# Fitting a nanobody to a phage tail assembly chaperone

The target was a phage tail assembly chaperone from Paracoccaceae, or possibly one domain of it. The site was mostly helical, with a connecting loop and a little of one strand. Everything said here about structures and binding comes from computation rather than measurement.

Target sequence: MFNVVTIPKFTRTVKVQVPDGDSHVEQSFKANFQVLSDDKSEGLNWSDIDGIKAFLREAMISADELVDEKNEPVAFSDEIREGLLSLPYVRVALLKTYTLAQVQESVGN

Starting nanobody: QVQLQESGGGLVQPGGSLRLSCAASGTGFNLLVMGWYRQAPGKERELVASIYGVDKTKYAESVEGRFTISRDNVKNTLYLQMNSLKPEDTAMYYCRDGLWDSWGQGTQVTVSS

Modelled complex:
């Protein structure tokens, strides 16, 4: 049985390779996603960074387990969303996580 | 930082074929949103082909049916197979990673008899 009316939502841990000196450290947060239809994704300009950000802005409804530099919790907001989406290494992690969830590449882990 | 290096350009006769490669290096990349662009002298850089999402592709109208974009995530390499080349395809070809907003240095393709 397949529900043809509702838009699926899912939560994933997003693992991010954050630049640190001459190397990287892994940080993570929980992202709450919704599945975007082909109509919505095909209408975006994937050749433009603003189009990629628009896709991710629509796909990621909210996020949890965010902290500031003092390890204090940070609530998700429009300002935080735009800050996350402005970072290339965050965009890579978000799209990778979203894409893998769509194709069930980790089924049976 | 993602670094991109194109190769495979050269001089070819009309009707010929070339395969461009774009080797990607760096930490944290995965070729999720990649594209090939070209720029002829005096013209704006234009999208030739892109690959995104789960193997979705898009092509400029001028190359559809003749060019094929693909990627090899094991080799971290993006490809552009160019068939039935025309003089109008003469340009510097650039590889781009859309998520990092990174460009290669380009490889020249020249189609002339």

The starting nanobody, our first working design, could not be placed reliably on the target.

## Design 1

Phenylalanine went in place of Gly28 in the nanobody's CDR1, which had no assignable contacts. The binder was predicted to bind about as tightly as before. Its placement remained uncertain, and glycine stayed.

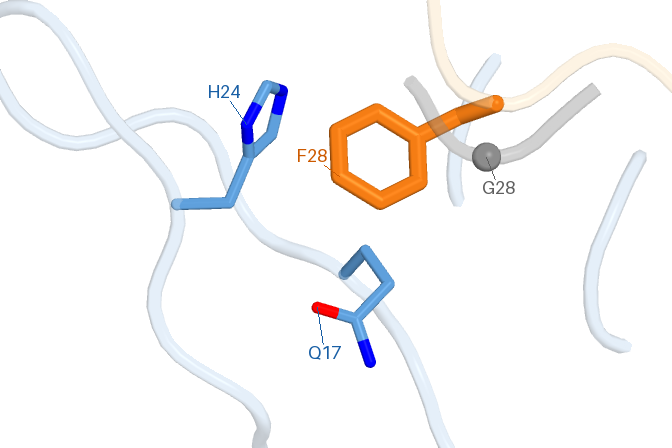
Phenylalanine (orange) in place of Gly28 (gray), with target Gln17 and His24 (blue). Dashes in these pictures mark polar contacts in a single prediction; the text follows the consensus of the predictions, so the two can differ.

## Design 2

Tyrosine went in place of Trp100 in CDR3, whose partners were likewise undefined. The variant was predicted to perform on par with the working design. Exchanging aromatic rings did not settle the docking, and tryptophan stayed.

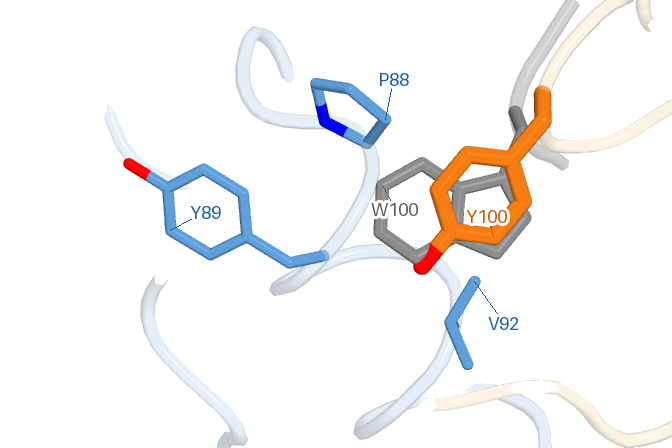
Tyrosine in place of Trp100, with target Pro88, Tyr89 and Val92.

## Design 3

Leucine went in place of Gly53 in CDR2, again without reliable prior contacts. The mutation was expected to leave the binder better able to bind. A defined complex emerged, with leucine against target Trp46 and Phe55, suggesting that this aromatic patch offered a hydrophobic anchorage. This became the working design.

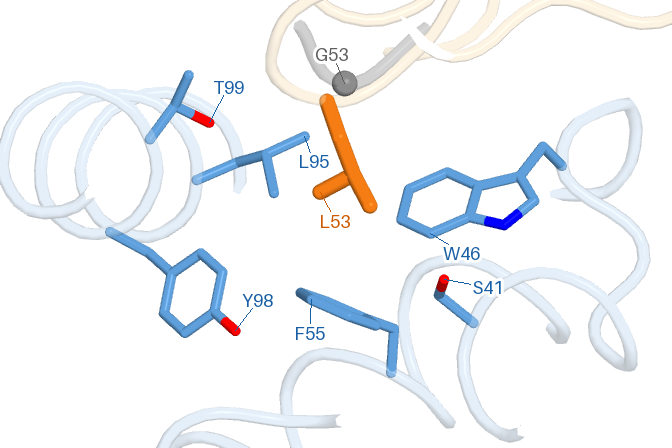
Leucine in place of Gly53, with target residues including Trp46 and Phe55.

## Design 4

Isoleucine went in place of Leu32 in CDR1, and aspartate in place of Gly98 in CDR3. The leucine had lain against target Leu95, Lys96 and Thr99, while the glycine grazed target Ile49 and Ile52. With both mutations, predicted binding was about as tight.

Isoleucine lost target Thr99, and aspartate reached target Ser47. Binder Lys58 gained target Glu42, while binder Val33 lost target Ile52. Gains and losses may have cancelled, and neither mutation was kept.

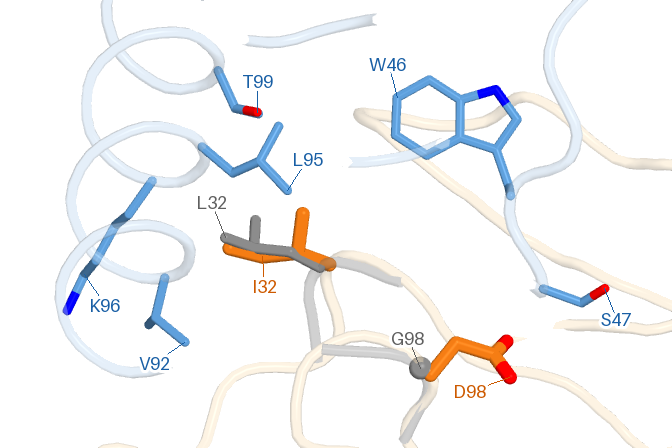
Isoleucine in place of Leu32 and aspartate in place of Gly98, with target Ser47, Leu95, Lys96 and Thr99.

## Design 5

Phenylalanine went in place of Leu99, a CDR3 residue nestled among target Ile52, Val92 and Leu95. The variant was predicted to perform worse than the working design. It could no longer be placed reliably, perhaps because the rigid ring was too bulky there. Leucine stayed.

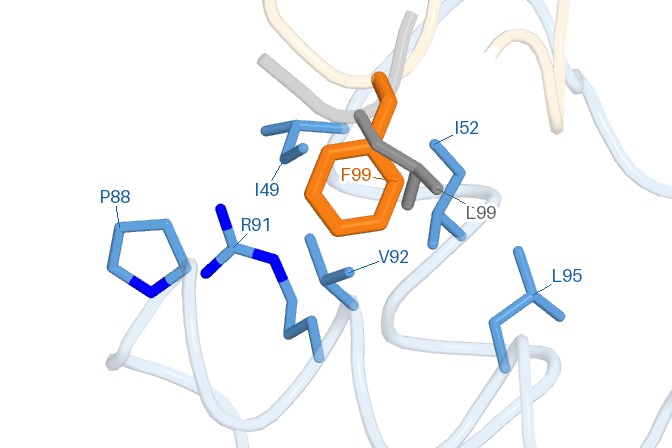
Phenylalanine in place of Leu99, with target Ile52, Val92 and Leu95.

## Design 6

Threonine went in place of the binder's Gly98, which only brushed target Ile49 and Ile52. In the predictions, this left the binder far better able to bind. Threonine rested against target Ser47 and Ile52. Its hydroxyl and methyl groups probably suited this boundary between polar loop and greasy helix, filling space that glycine left empty. The mutation was carried forward.

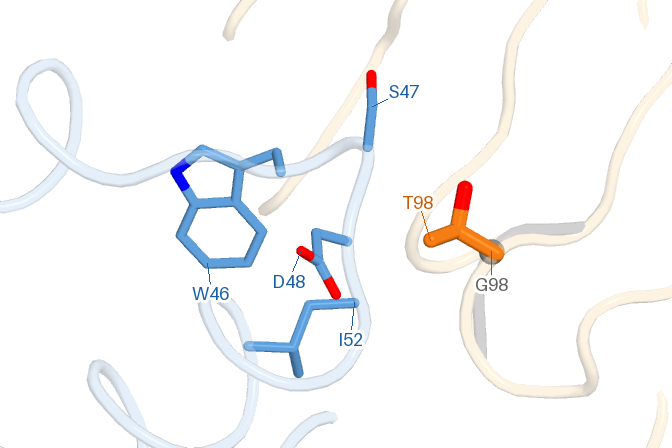
Threonine in place of Gly98, with target Trp46, Ser47, Asp48 and Ile52.

## Design 7

Threonine went in place of the binder's Trp100, which covered target Pro88, Tyr89 and Val92. The binder was predicted to bind far less tightly. Threonine managed only a glancing contact with target Val92, presumably being too small to replace the broad indole face. Tryptophan was retained.

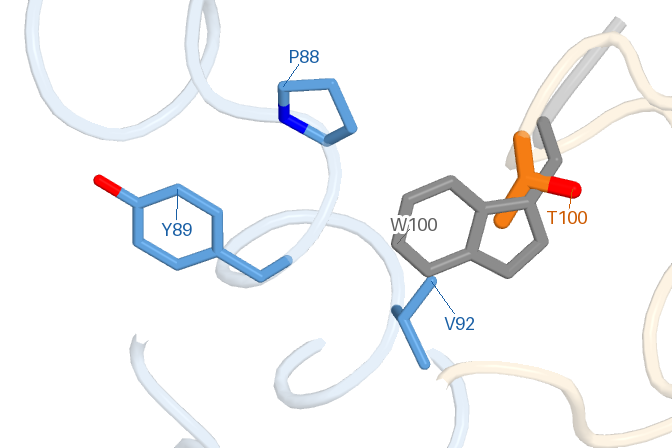
Threonine in place of Trp100, with target Pro88, Tyr89 and Val92.

## Design 8

This design had threonine in place of Val33 in CDR1 and phenylalanine in place of Tyr52 in CDR2. Both old residues touched target Trp46, and the valine also met target Ile52. Modelled performance fell below that of the working design.

Threonine kept only target Ile52, while phenylalanine spread across target Trp46, Phe55 and Leu95. Binder Thr98 and Leu99 gained target Asp48 and Arg91, respectively, but the framework's Tyr37 lost its hydrogen bond to target Ser47. Either mutation could have been responsible, and both were dropped.

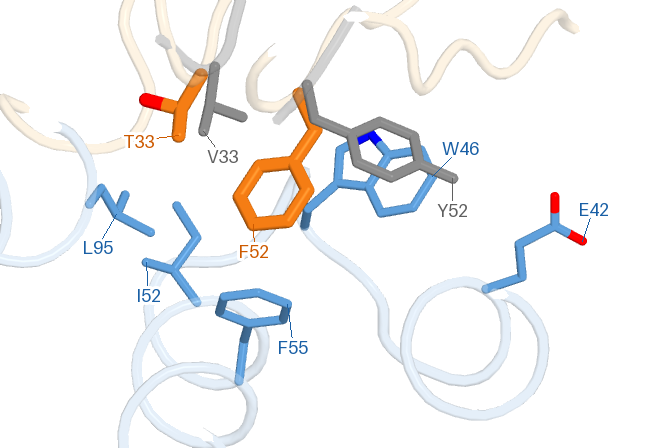
Phenylalanine in place of Tyr52 and threonine in place of Val33, with target Trp46, Ile52, Phe55 and Leu95.

## Design 9

Serine in place of Thr27 in CDR1 accompanied phenylalanine in place of Tyr52. The old residues touched target His24 and Trp46, respectively. The pair was expected to leave the binder less able to bind.

Serine scarcely reached target His24, phenylalanine added target Phe55, and binder Lys58 hydrogen-bonded to the target backbone at Glu42 and Leu44. The additions apparently did not make up for the missing methyl or hydroxyl group, and neither mutation was kept.

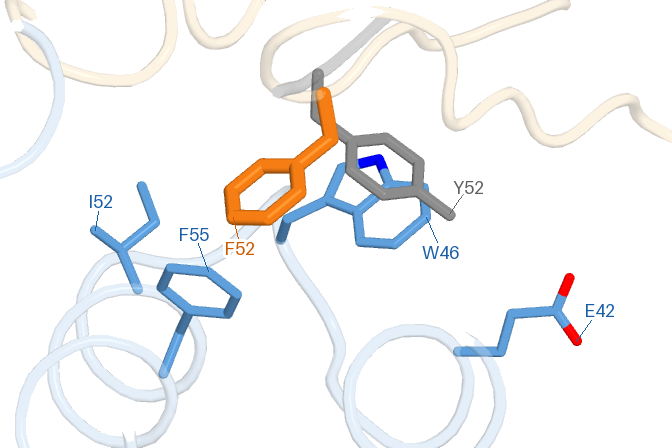
Phenylalanine in place of Tyr52, with target Glu42, Trp46, Ile52 and Phe55.

## Design 10

CDR1 received asparagine in place of Thr27, which leaned on target His24, and valine in place of Phe29, which had no consistent target partner. With these mutations, the binder was predicted to bind more tightly.

Asparagine kept the histidine contact, valine found no steady partner, and binder Asn30 now met target Val92. The loop may have settled differently, though neither mutation can be credited alone. Both entered the working design.

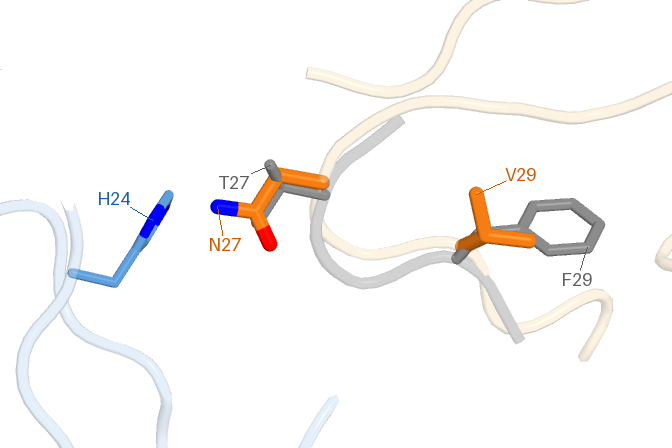
Asparagine in place of Thr27 and valine in place of Phe29, with target His24.

## Design 11

The binder received asparagine in place of Leu32, which lay along target Leu95 and Lys96, and histidine in place of Leu53, which sat on target Trp46 and Phe55. The variant was predicted to perform far worse than the working design.

Histidine kept both aromatic partners, but asparagine merely skimmed target Thr99. Binder Val54 lost target Val103, although binder Thr98 gained target Asp48. Making both positions polar probably sacrificed hydrophobic burial, and the leucines stayed.

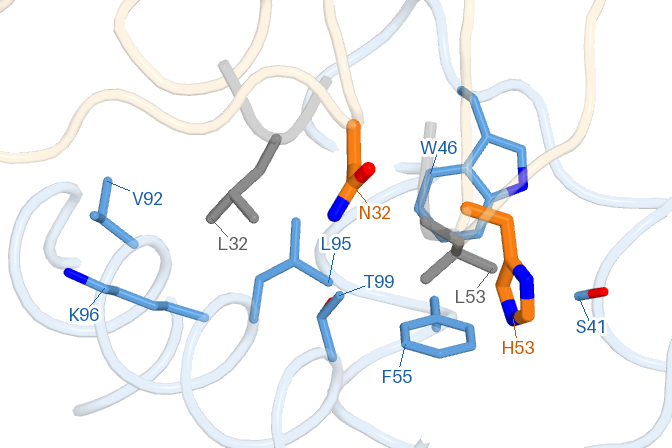
Histidine in place of Leu53 and asparagine in place of Leu32, with target Trp46, Phe55, Leu95, Lys96 and Thr99.

## Design 12

Valine went in place of the binder's Leu99, which contacted target Ile52, Val92 and Leu95. This was expected to leave the binder less able to bind.

Valine lost target Ile52 while adding packing and a backbone hydrogen bond with target Arg91. Binder Thr98 and Asp101 gained target Asp48 and Ile49, respectively. Leucine's longer reach seemed worth more than these additions, and it stayed.

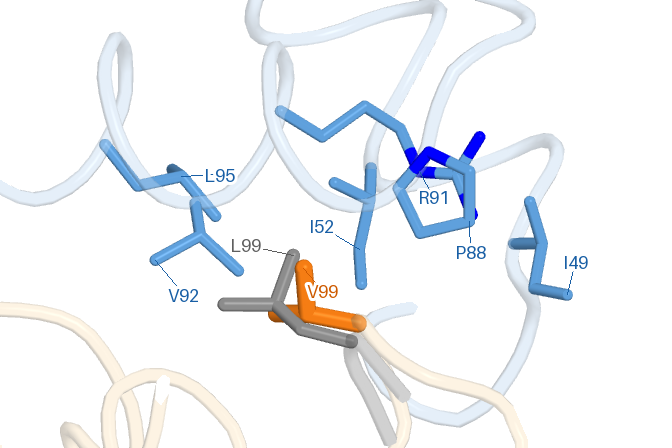
Valine in place of Leu99, with target Ile52, Arg91, Val92 and Leu95.

## Design 13

Aspartate went in place of the binder's Leu99, among the same hydrophobic partners. The binder was predicted to bind less tightly.

Aspartate formed a salt bridge and a backbone hydrogen bond with target Arg91 but lost target Leu95. Binder Leu32 and Thr98 gained target Thr99 and Asp48, respectively, while binder Asn30 lost target Val92. Burying a charge probably cost more than the salt bridge repaid, and the mutation was dropped.

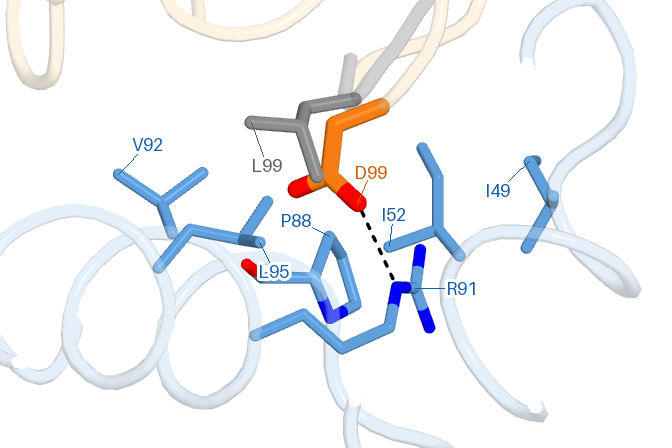
Aspartate in place of Leu99, with target Ile52, Arg91, Val92 and Leu95.

## Design 14

Aspartate went in place of the binder's Leu53, which rested on target Trp46 and Phe55. Computed performance was worse than the working design's. Aspartate kept the tryptophan contact and hydrogen-bonded to target Ser41, but lost target Phe55. The aromatic patch seemed to prefer a nonpolar partner, and leucine remained.

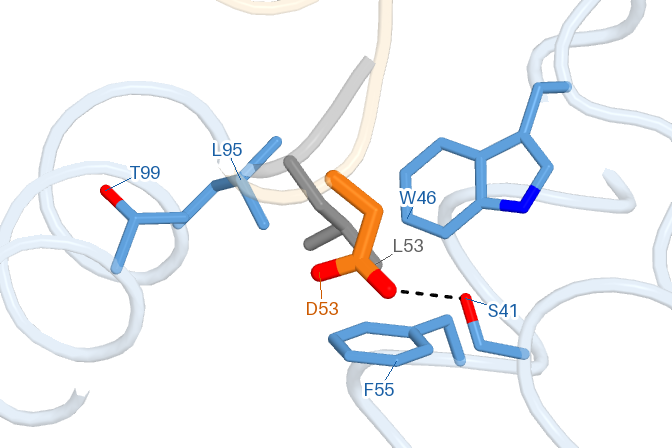
Aspartate in place of Leu53, with target Ser41, Trp46 and Phe55.

## Design 15

Phenylalanine in place of the binder's Tyr52, a partner of target Trp46, now came alone. It was predicted to leave the binder less able to bind.

The ring added target Phe55, binder Ser50 hydrogen-bonded to target Trp46, and binder Leu53 and Lys56 reached target Leu95 and Ser41, respectively. However, binder Asn27 and Asn30 lost their contacts, and binder Tyr37 lost its hydrogen bond to target Ser47. The hydroxyl of binder Tyr52 may have helped set the overall seating, though its contacts did not show how. Tyrosine stayed.

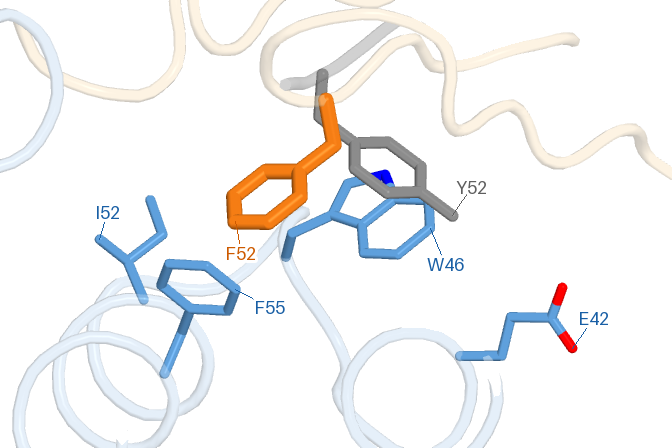
Phenylalanine in place of Tyr52, with target Glu42, Trp46, Ile52 and Phe55.

## Design 16

Asparagine went in place of the binder's Tyr52, whose ring lay against target Trp46. The binder was predicted to bind far less tightly. No dependable complex remained, suggesting that a polar group could not substitute for the aromatic ring. The mutation was discarded.

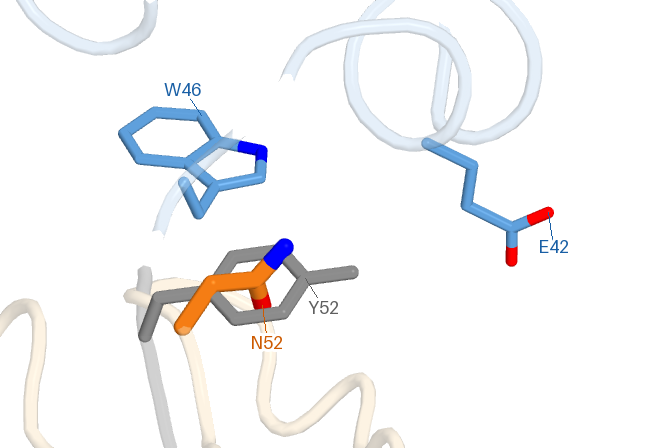
Asparagine in place of Tyr52, with target Glu42 and Trp46.

## What the target wants from a binder

Design 10 was the best overall and was predicted to bind far better than the start. It carried asparagine in place of Thr27, valine in place of Phe29, leucine in place of Gly53 and threonine in place of Gly98.

Final nanobody: QVQLQESGGGLVQPGGSLRLSCAASGNGVNLLVMGWYRQAPGKERELVASIYLVDKTKYAESVEGRFTISRDNVKNTLYLQMNSLKPEDTAMYYCRDTLWDSWGQGTQVTVSS

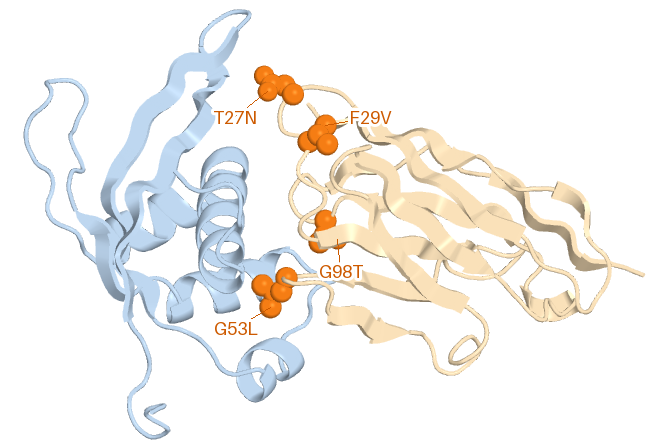
The final complex, with the target pale blue, the binder pale orange and the mutated side chains as orange spheres.

The predictions favored a hydrophobic core: binder Leu53 on target Trp46 and Phe55, binder Leu99 among target Ile52, Val92 and Leu95, and the broad ring of binder Trp100 over target Pro88, Tyr89 and Val92. They preferred tyrosine, with both ring and hydroxyl, at binder position 52, and the small, partly polar threonine at 98. Binder Leu32 and Val33 extended the core but were never mutated alone, and binder Asn27 and Val29 were tested only as a pair.

Around that core, binder Lys56 formed a salt bridge with target Asp38, binder Tyr37 and Arg96 hydrogen-bonded to target Ser47, and binder Lys58 to the backbone of target Glu42.

The predictions argued against aspartate at binder positions 53 and 99, a shorter or bulkier residue at 99, a small one at 100, and stripping tyrosine 52 of either ring or hydroxyl. They favored side chains matched in size and polarity to their patch, even when an alternative picked up additional contacts.